The target was UPF0342 protein M6_Spy0643, from Bacillota: MSQEIYDYANQLERAVRALPEYQKVLEVKEAIQADASASQLFDEFVAMQEKIQGMMQSGQMPTAEEQTSIQELSQKIEANDQLKAYFEAQQALSVYMSDIERIVFAPLKDLVK

The starting design was a 93-residue minibinder with three helices: MRRRRRRRRRRFLRIMRRYVRLFRNLFRKANRGGQNNKVFLLFLLYLVRYARRLVRRALQEQIDDHDDEDEEEIIEIENALHELILRIRKKLR

The site had two main parts. Binder helix 1 and the first half of helix 2 covered a largely nonpolar surface around target F45, I52, M56, I70 and F87, including the loop from G59 to P62. The rest of helix 2, with helix 3, followed a more charged stretch from target S94 to V112. All structures and binding outcomes here were computed, not measured.

Each mutant was compared with the parent sequence, meaning the best design up to that point. All swaps were in the binder.

## Mutant 1: Y19L, F40Y and L59V

Binder Y19, in helix 1, lay against target M56 and the Q60–P62 loop, hydrogen bonding to the Q60 backbone. In helix 2, F40 touched target I70 and Q71, and L59 touched V112. The modelled interaction was about as strong after the swaps. L19 kept only M56 and M61, V59 lost steady contact, and Y40 added S74. Gains may have offset losses, but the swaps were not separated, and none was kept.

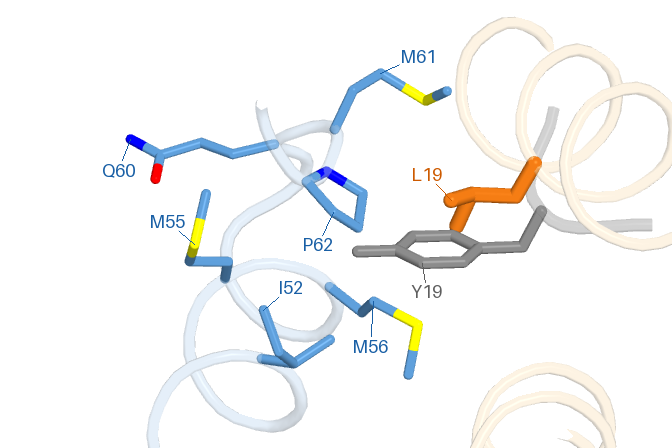
Y19L beside target M56 and Q60–P62, with the old side chain gray, the new one orange and target residues blue. The close-ups each come from a single predicted structure, whose polar contacts are dashed; a bond that most other predictions lack is treated as absent in the text.

## Mutant 2: E78D

In helix 3, binder E78 formed a salt bridge with target K109. By the model, the mutant was about as likely to bind as the parent sequence, which stayed. The shorter aspartate made no steady target contact, suggesting that the bridge contributed little.

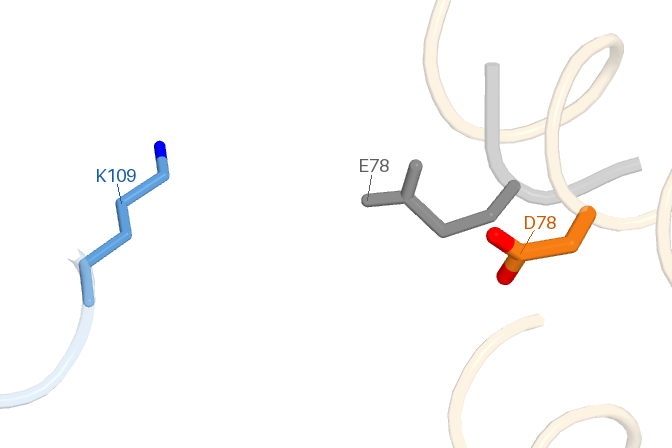
Binder E78D beside target K109.

## Mutant 3: R89L

Binder R89, late in helix 3, hydrogen bonded to target S98 and the backbone of S94. Leucine left the predicted interaction essentially unchanged and was not adopted. L89 lost these contacts, while binder M16 gained one with target M56. Exposed hydrogen bonds compete with water, which may explain why they were dispensable.

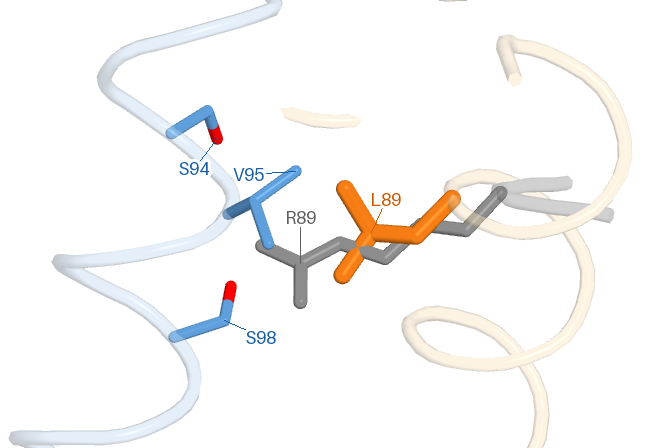
R89L with target S94, V95 and S98.

## Mutant 4: R49Q

Binder R49, in helix 2, was paired with the negative charge of target E101. The modelled interaction held level, and the parent sequence stood. Neutral Q49 only grazed target S94 and S98. Elsewhere, binder K38 gained a salt bridge to target E88 and binder L59 reached F105, possibly compensating for the lost pair.

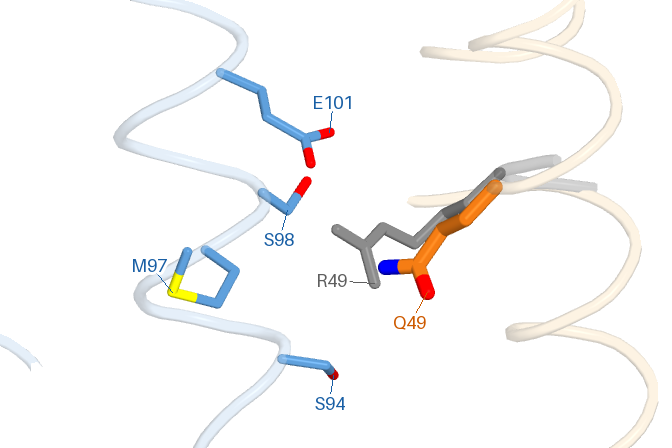
R49Q with target S94, M97, S98 and E101.

## Mutant 5: L26F, L54F and E78S

Binder L26 in helix 1 had marginal contact with target Q67, as did L54 in helix 2 with M56 and Q57; binder E78 bridged to K109. The model found this mutant neither more nor less likely to bind, and it was set aside. Both phenylalanines made fuller contact with their neighbours, binder M16 reached M56, and S78 lost the bridge. The extra packing evidently brought no net benefit in this combination.

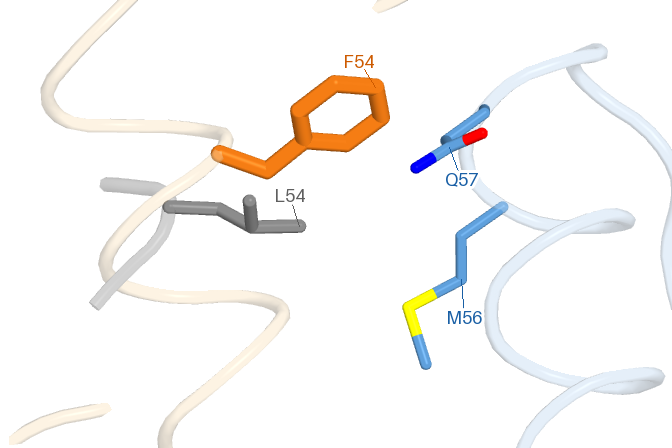
L54F beside target M56 and Q57.

## Mutant 6: R18I, A51Y and I63Y

Binder R18, in helix 1, rested against target M61. In helix 2, A51 just reached target M56 and I63 met V112. The modelled interaction became far weaker, and the swaps were dropped. Each new residue still touched the same partner, so the contacts alone did not explain the loss. A bulky tyrosine may have disturbed how the helices sat on the target, though no single swap could be blamed.

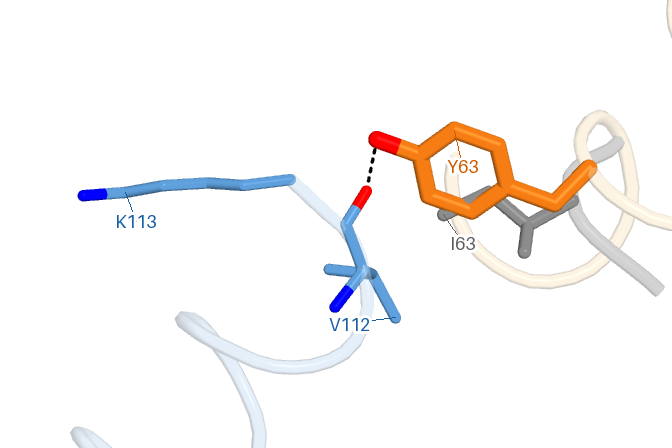
I63Y near target V112 and K113, with the old binder laid onto the new pose.

## Mutant 7: R18K

Binder R18, next to target M61, became lysine. The predicted likelihood of binding hardly moved, and arginine was retained. K18 also lay against M61, probably because either side chain can offer methionine a nonpolar stem.

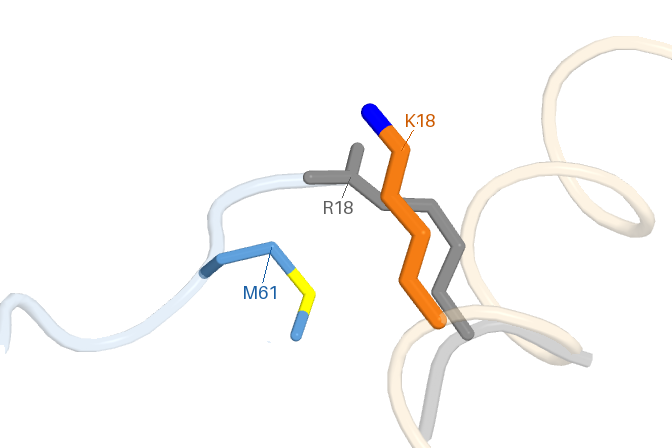
R18K beside target M61.

## Mutant 8: L22G

Binder L22, in helix 1, covered target M61 and P62. The glycine mutant was less likely to bind, by the model, and was discarded. G22 had no steady target contact, and new contacts from binder K38 to target E88 and from L59 to F105 did not make up the difference. Lost hydrophobic cover was a likely cause, and glycine may also have loosened the helix.

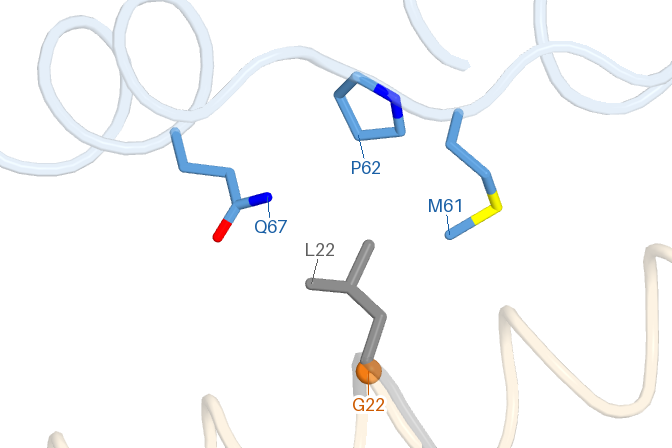
L22G with target M61, P62 and Q67.

## Mutant 9: I15V

Binder I15, in helix 1, touched G59 of the target loop. Valine made no appreciable difference to the modelled interaction, so the parent sequence remained. V15 still reached G59, and binder R89 gained a salt bridge to target D99. The extra carbon of isoleucine appeared unnecessary.

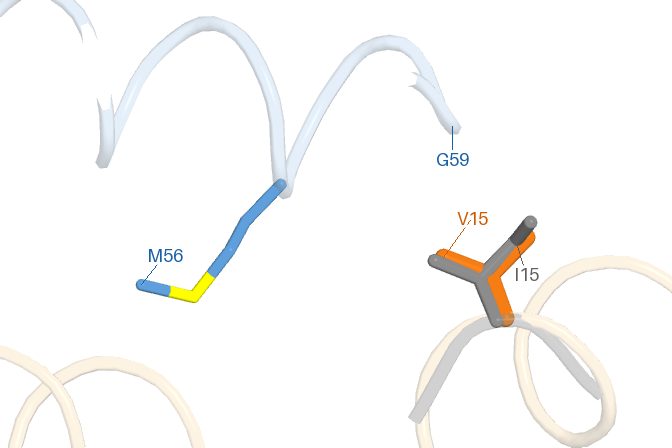
I15V near target M56 and G59.

## Mutant 10: L47F

Binder L47, in helix 2, sat against target I52 and M56. With phenylalanine the modelled interaction got stronger, and this mutant became the parent sequence. F47 kept both partners and added M48 and Q49. Nearby, binder F43 gained target L73, S74 and I77 while leaving Q49; binder F40 lost its packing with I70, and Y50 its packing with Q57. The larger ring probably filled the nonpolar surface better and reseated its neighbours.

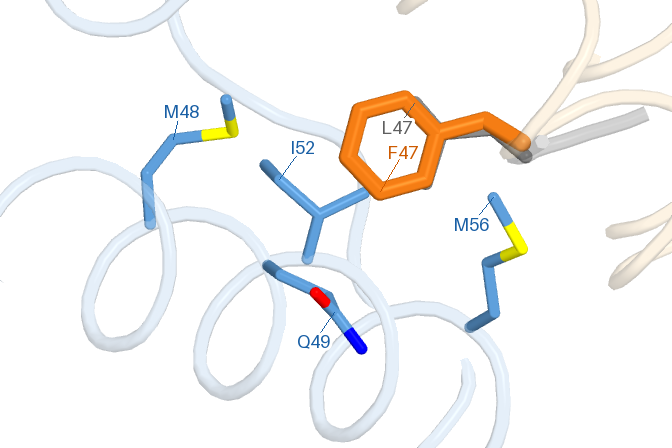
L47F among target M48, Q49, I52 and M56.

## Mutant 11: Y19R, N36D and L42I

Binder Y19 engaged target M56 and Q60–P62, loop residue N36 brushed target E78, and L42 in helix 2 met F87 and Q91. By the model, the mutant was far less likely to bind, and it was not kept. It could not be placed reliably on the target, leaving its contacts unknown. Charge on a nonpolar patch, repulsion between D36 and target E78, or a poorly fitting branched I42 could each have contributed.

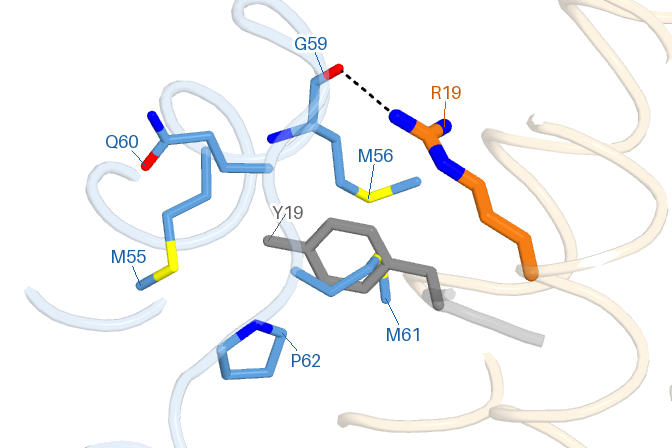
Y19R with target M55, M56 and the G59–P62 loop.

## Mutant 12: A51R

The small binder A51, in helix 2, lay just within reach of target M56. Arginine made the modelled interaction much weaker and was rejected. No dependable binding arrangement emerged. Together with the earlier mutant containing A51Y, this suggested that the position had little room for a large side chain.

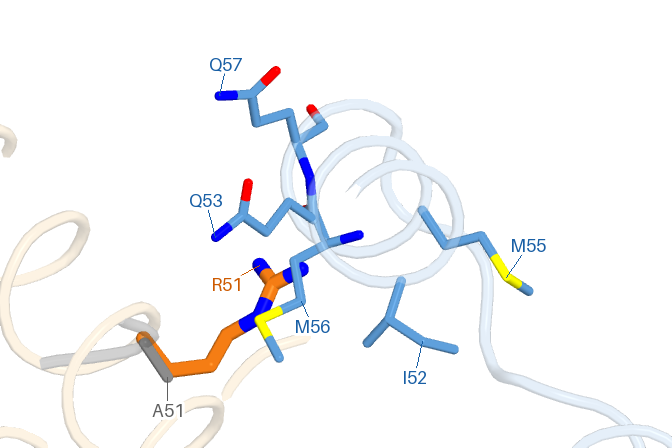
A51R near target I52, Q53, M56 and Q57, with the mutant laid onto the earlier design's pose.

## Mutant 13: F47W

Binder F47 contacted target M48, Q49, I52 and M56. The tryptophan mutant was predicted to be about equally likely to bind, so F47 stayed. W47 kept those partners, reached I70 and hydrogen bonded to Q49, while binder Y46 lost its own bond to Q49. Gains elsewhere, including Y46 against target F45, did not shift the result. The site seemed to accept either aromatic ring.

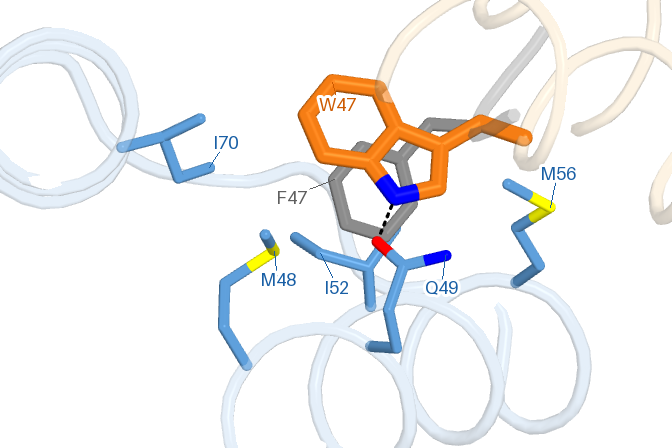
F47W among target M48, Q49, I52, M56 and I70.

## Mutant 14: Y50F

Binder Y50, in helix 2, leaned on target Q53 and M56 and hydrogen bonded to Q57. Removing its hydroxyl left the modelled strength much the same, and the swap was not carried forward. F50 touched the same residues without the hydrogen bond, implying that the hydroxyl added little.

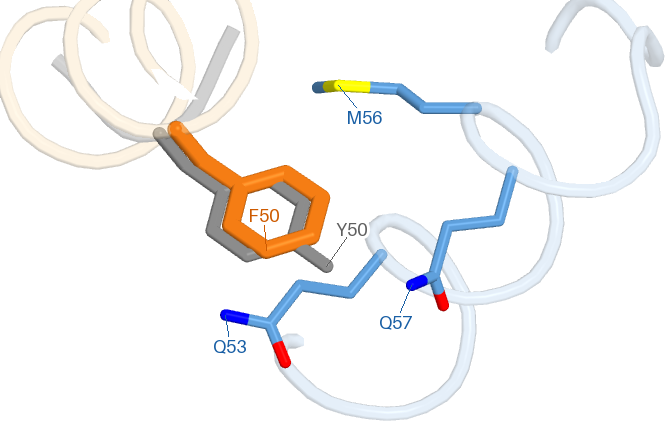
Y50F beside target Q53, M56 and Q57.

## Mutant 15: Y19W, K38R and H82E

Binder Y19 lay over target M56 and Q60–P62, K38 in helix 2 formed a salt bridge with target E88, and H82 in helix 3 had no regular partner. The mutant was more likely to bind, by the model, and all three swaps joined L47F in the parent sequence.

W19 preserved the tyrosine's contacts, including the Q60 backbone bond, and extended to I52 and M55. R38 kept the bridge and added a backbone hydrogen bond with target E78, while E82 only skimmed R102. Binder M16, F40 and R49 gained contacts with target M56, I70 and S98, respectively. A broader ring that still donates a hydrogen bond was a plausible contributor, but its effect was not isolated.

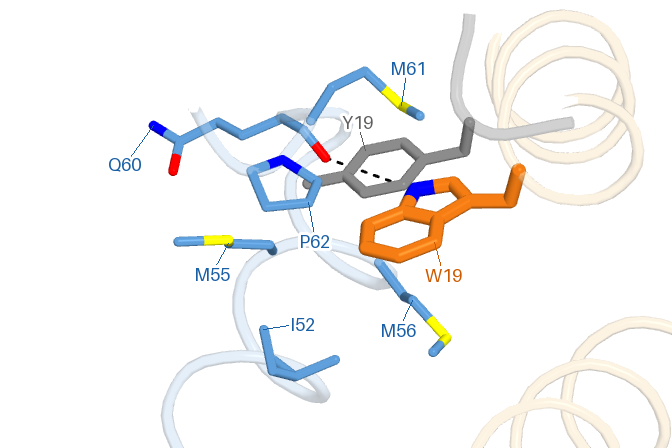
Y19W with target I52, M55, M56 and Q60–P62.

## Mutant 16: W19I, E82W and R89I

Binder W19 spanned target I52, M55, M56 and the loop, E82 brushed R102, and R89 touched V95 and bonded to S98. The modelled interaction weakened, and the parent sequence was retained. I19 held only M56 and M61, and neither W82 nor I89 made steady contact. Binder M16 also left M56, R38 lost its bond to target E78, and R49 its bridge to E101. Since R89L had been tolerated, losing the tryptophan was a reasonable suspect, though the other swaps could have mattered.

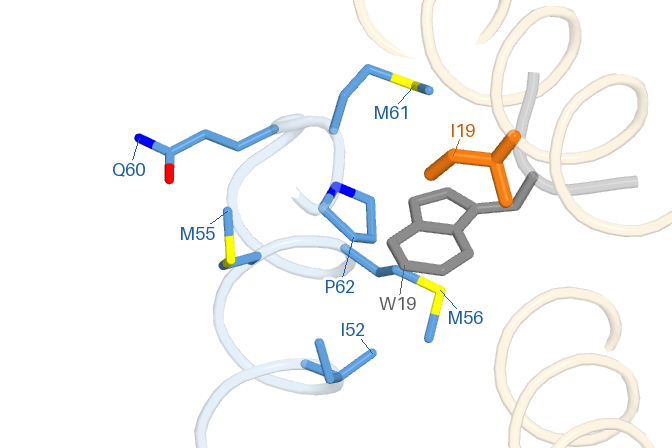
W19I with target I52, M55, M56 and Q60–P62.

## The resulting design

The best design overall was mutant 15, carrying Y19W, K38R, L47F and H82E. Its interface was confidently predicted, and by the model it was more likely to bind than the starting design.

Its sequence was: MRRRRRRRRRRFLRIMRRWVRLFRNLFRKANRGGQNNRVFLLFLLYFVRYARRLVRRALQEQIDDHDDEDEEEIIEIENALEELILRIRKKLR

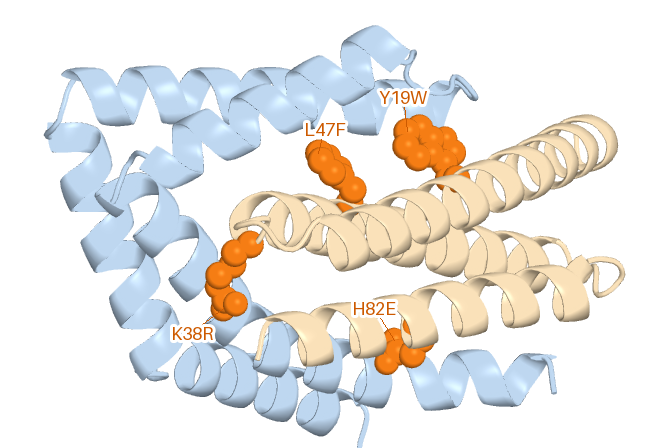
The final complex, with the target pale blue, the binder pale orange and side chains that differ from the start as orange spheres.

The predictions favored broad nonpolar coverage of the target from M48 to P62. The clearest case was an aromatic ring at binder position 47, where phenylalanine improved on leucine and tryptophan did about as well as phenylalanine. Leucine at 22 was preferred to glycine against target M61 and P62. Tryptophan at 19 combined packing with a backbone hydrogen bond, although it was favored only alongside other swaps, and leucine had replaced tyrosine in another combination without net loss. Binder F43 also made extensive contact but was never varied.

Individual polar contacts from binder positions 49, 50, 78 and 89 could be given up at little predicted cost, and conservative swaps at 15 and 18 were tolerated. The predictions favored keeping position 51 small and avoiding glycine at 22. Less certainly, they argued against arginine on the nonpolar patch at 19 and an acid at 36 facing target E78.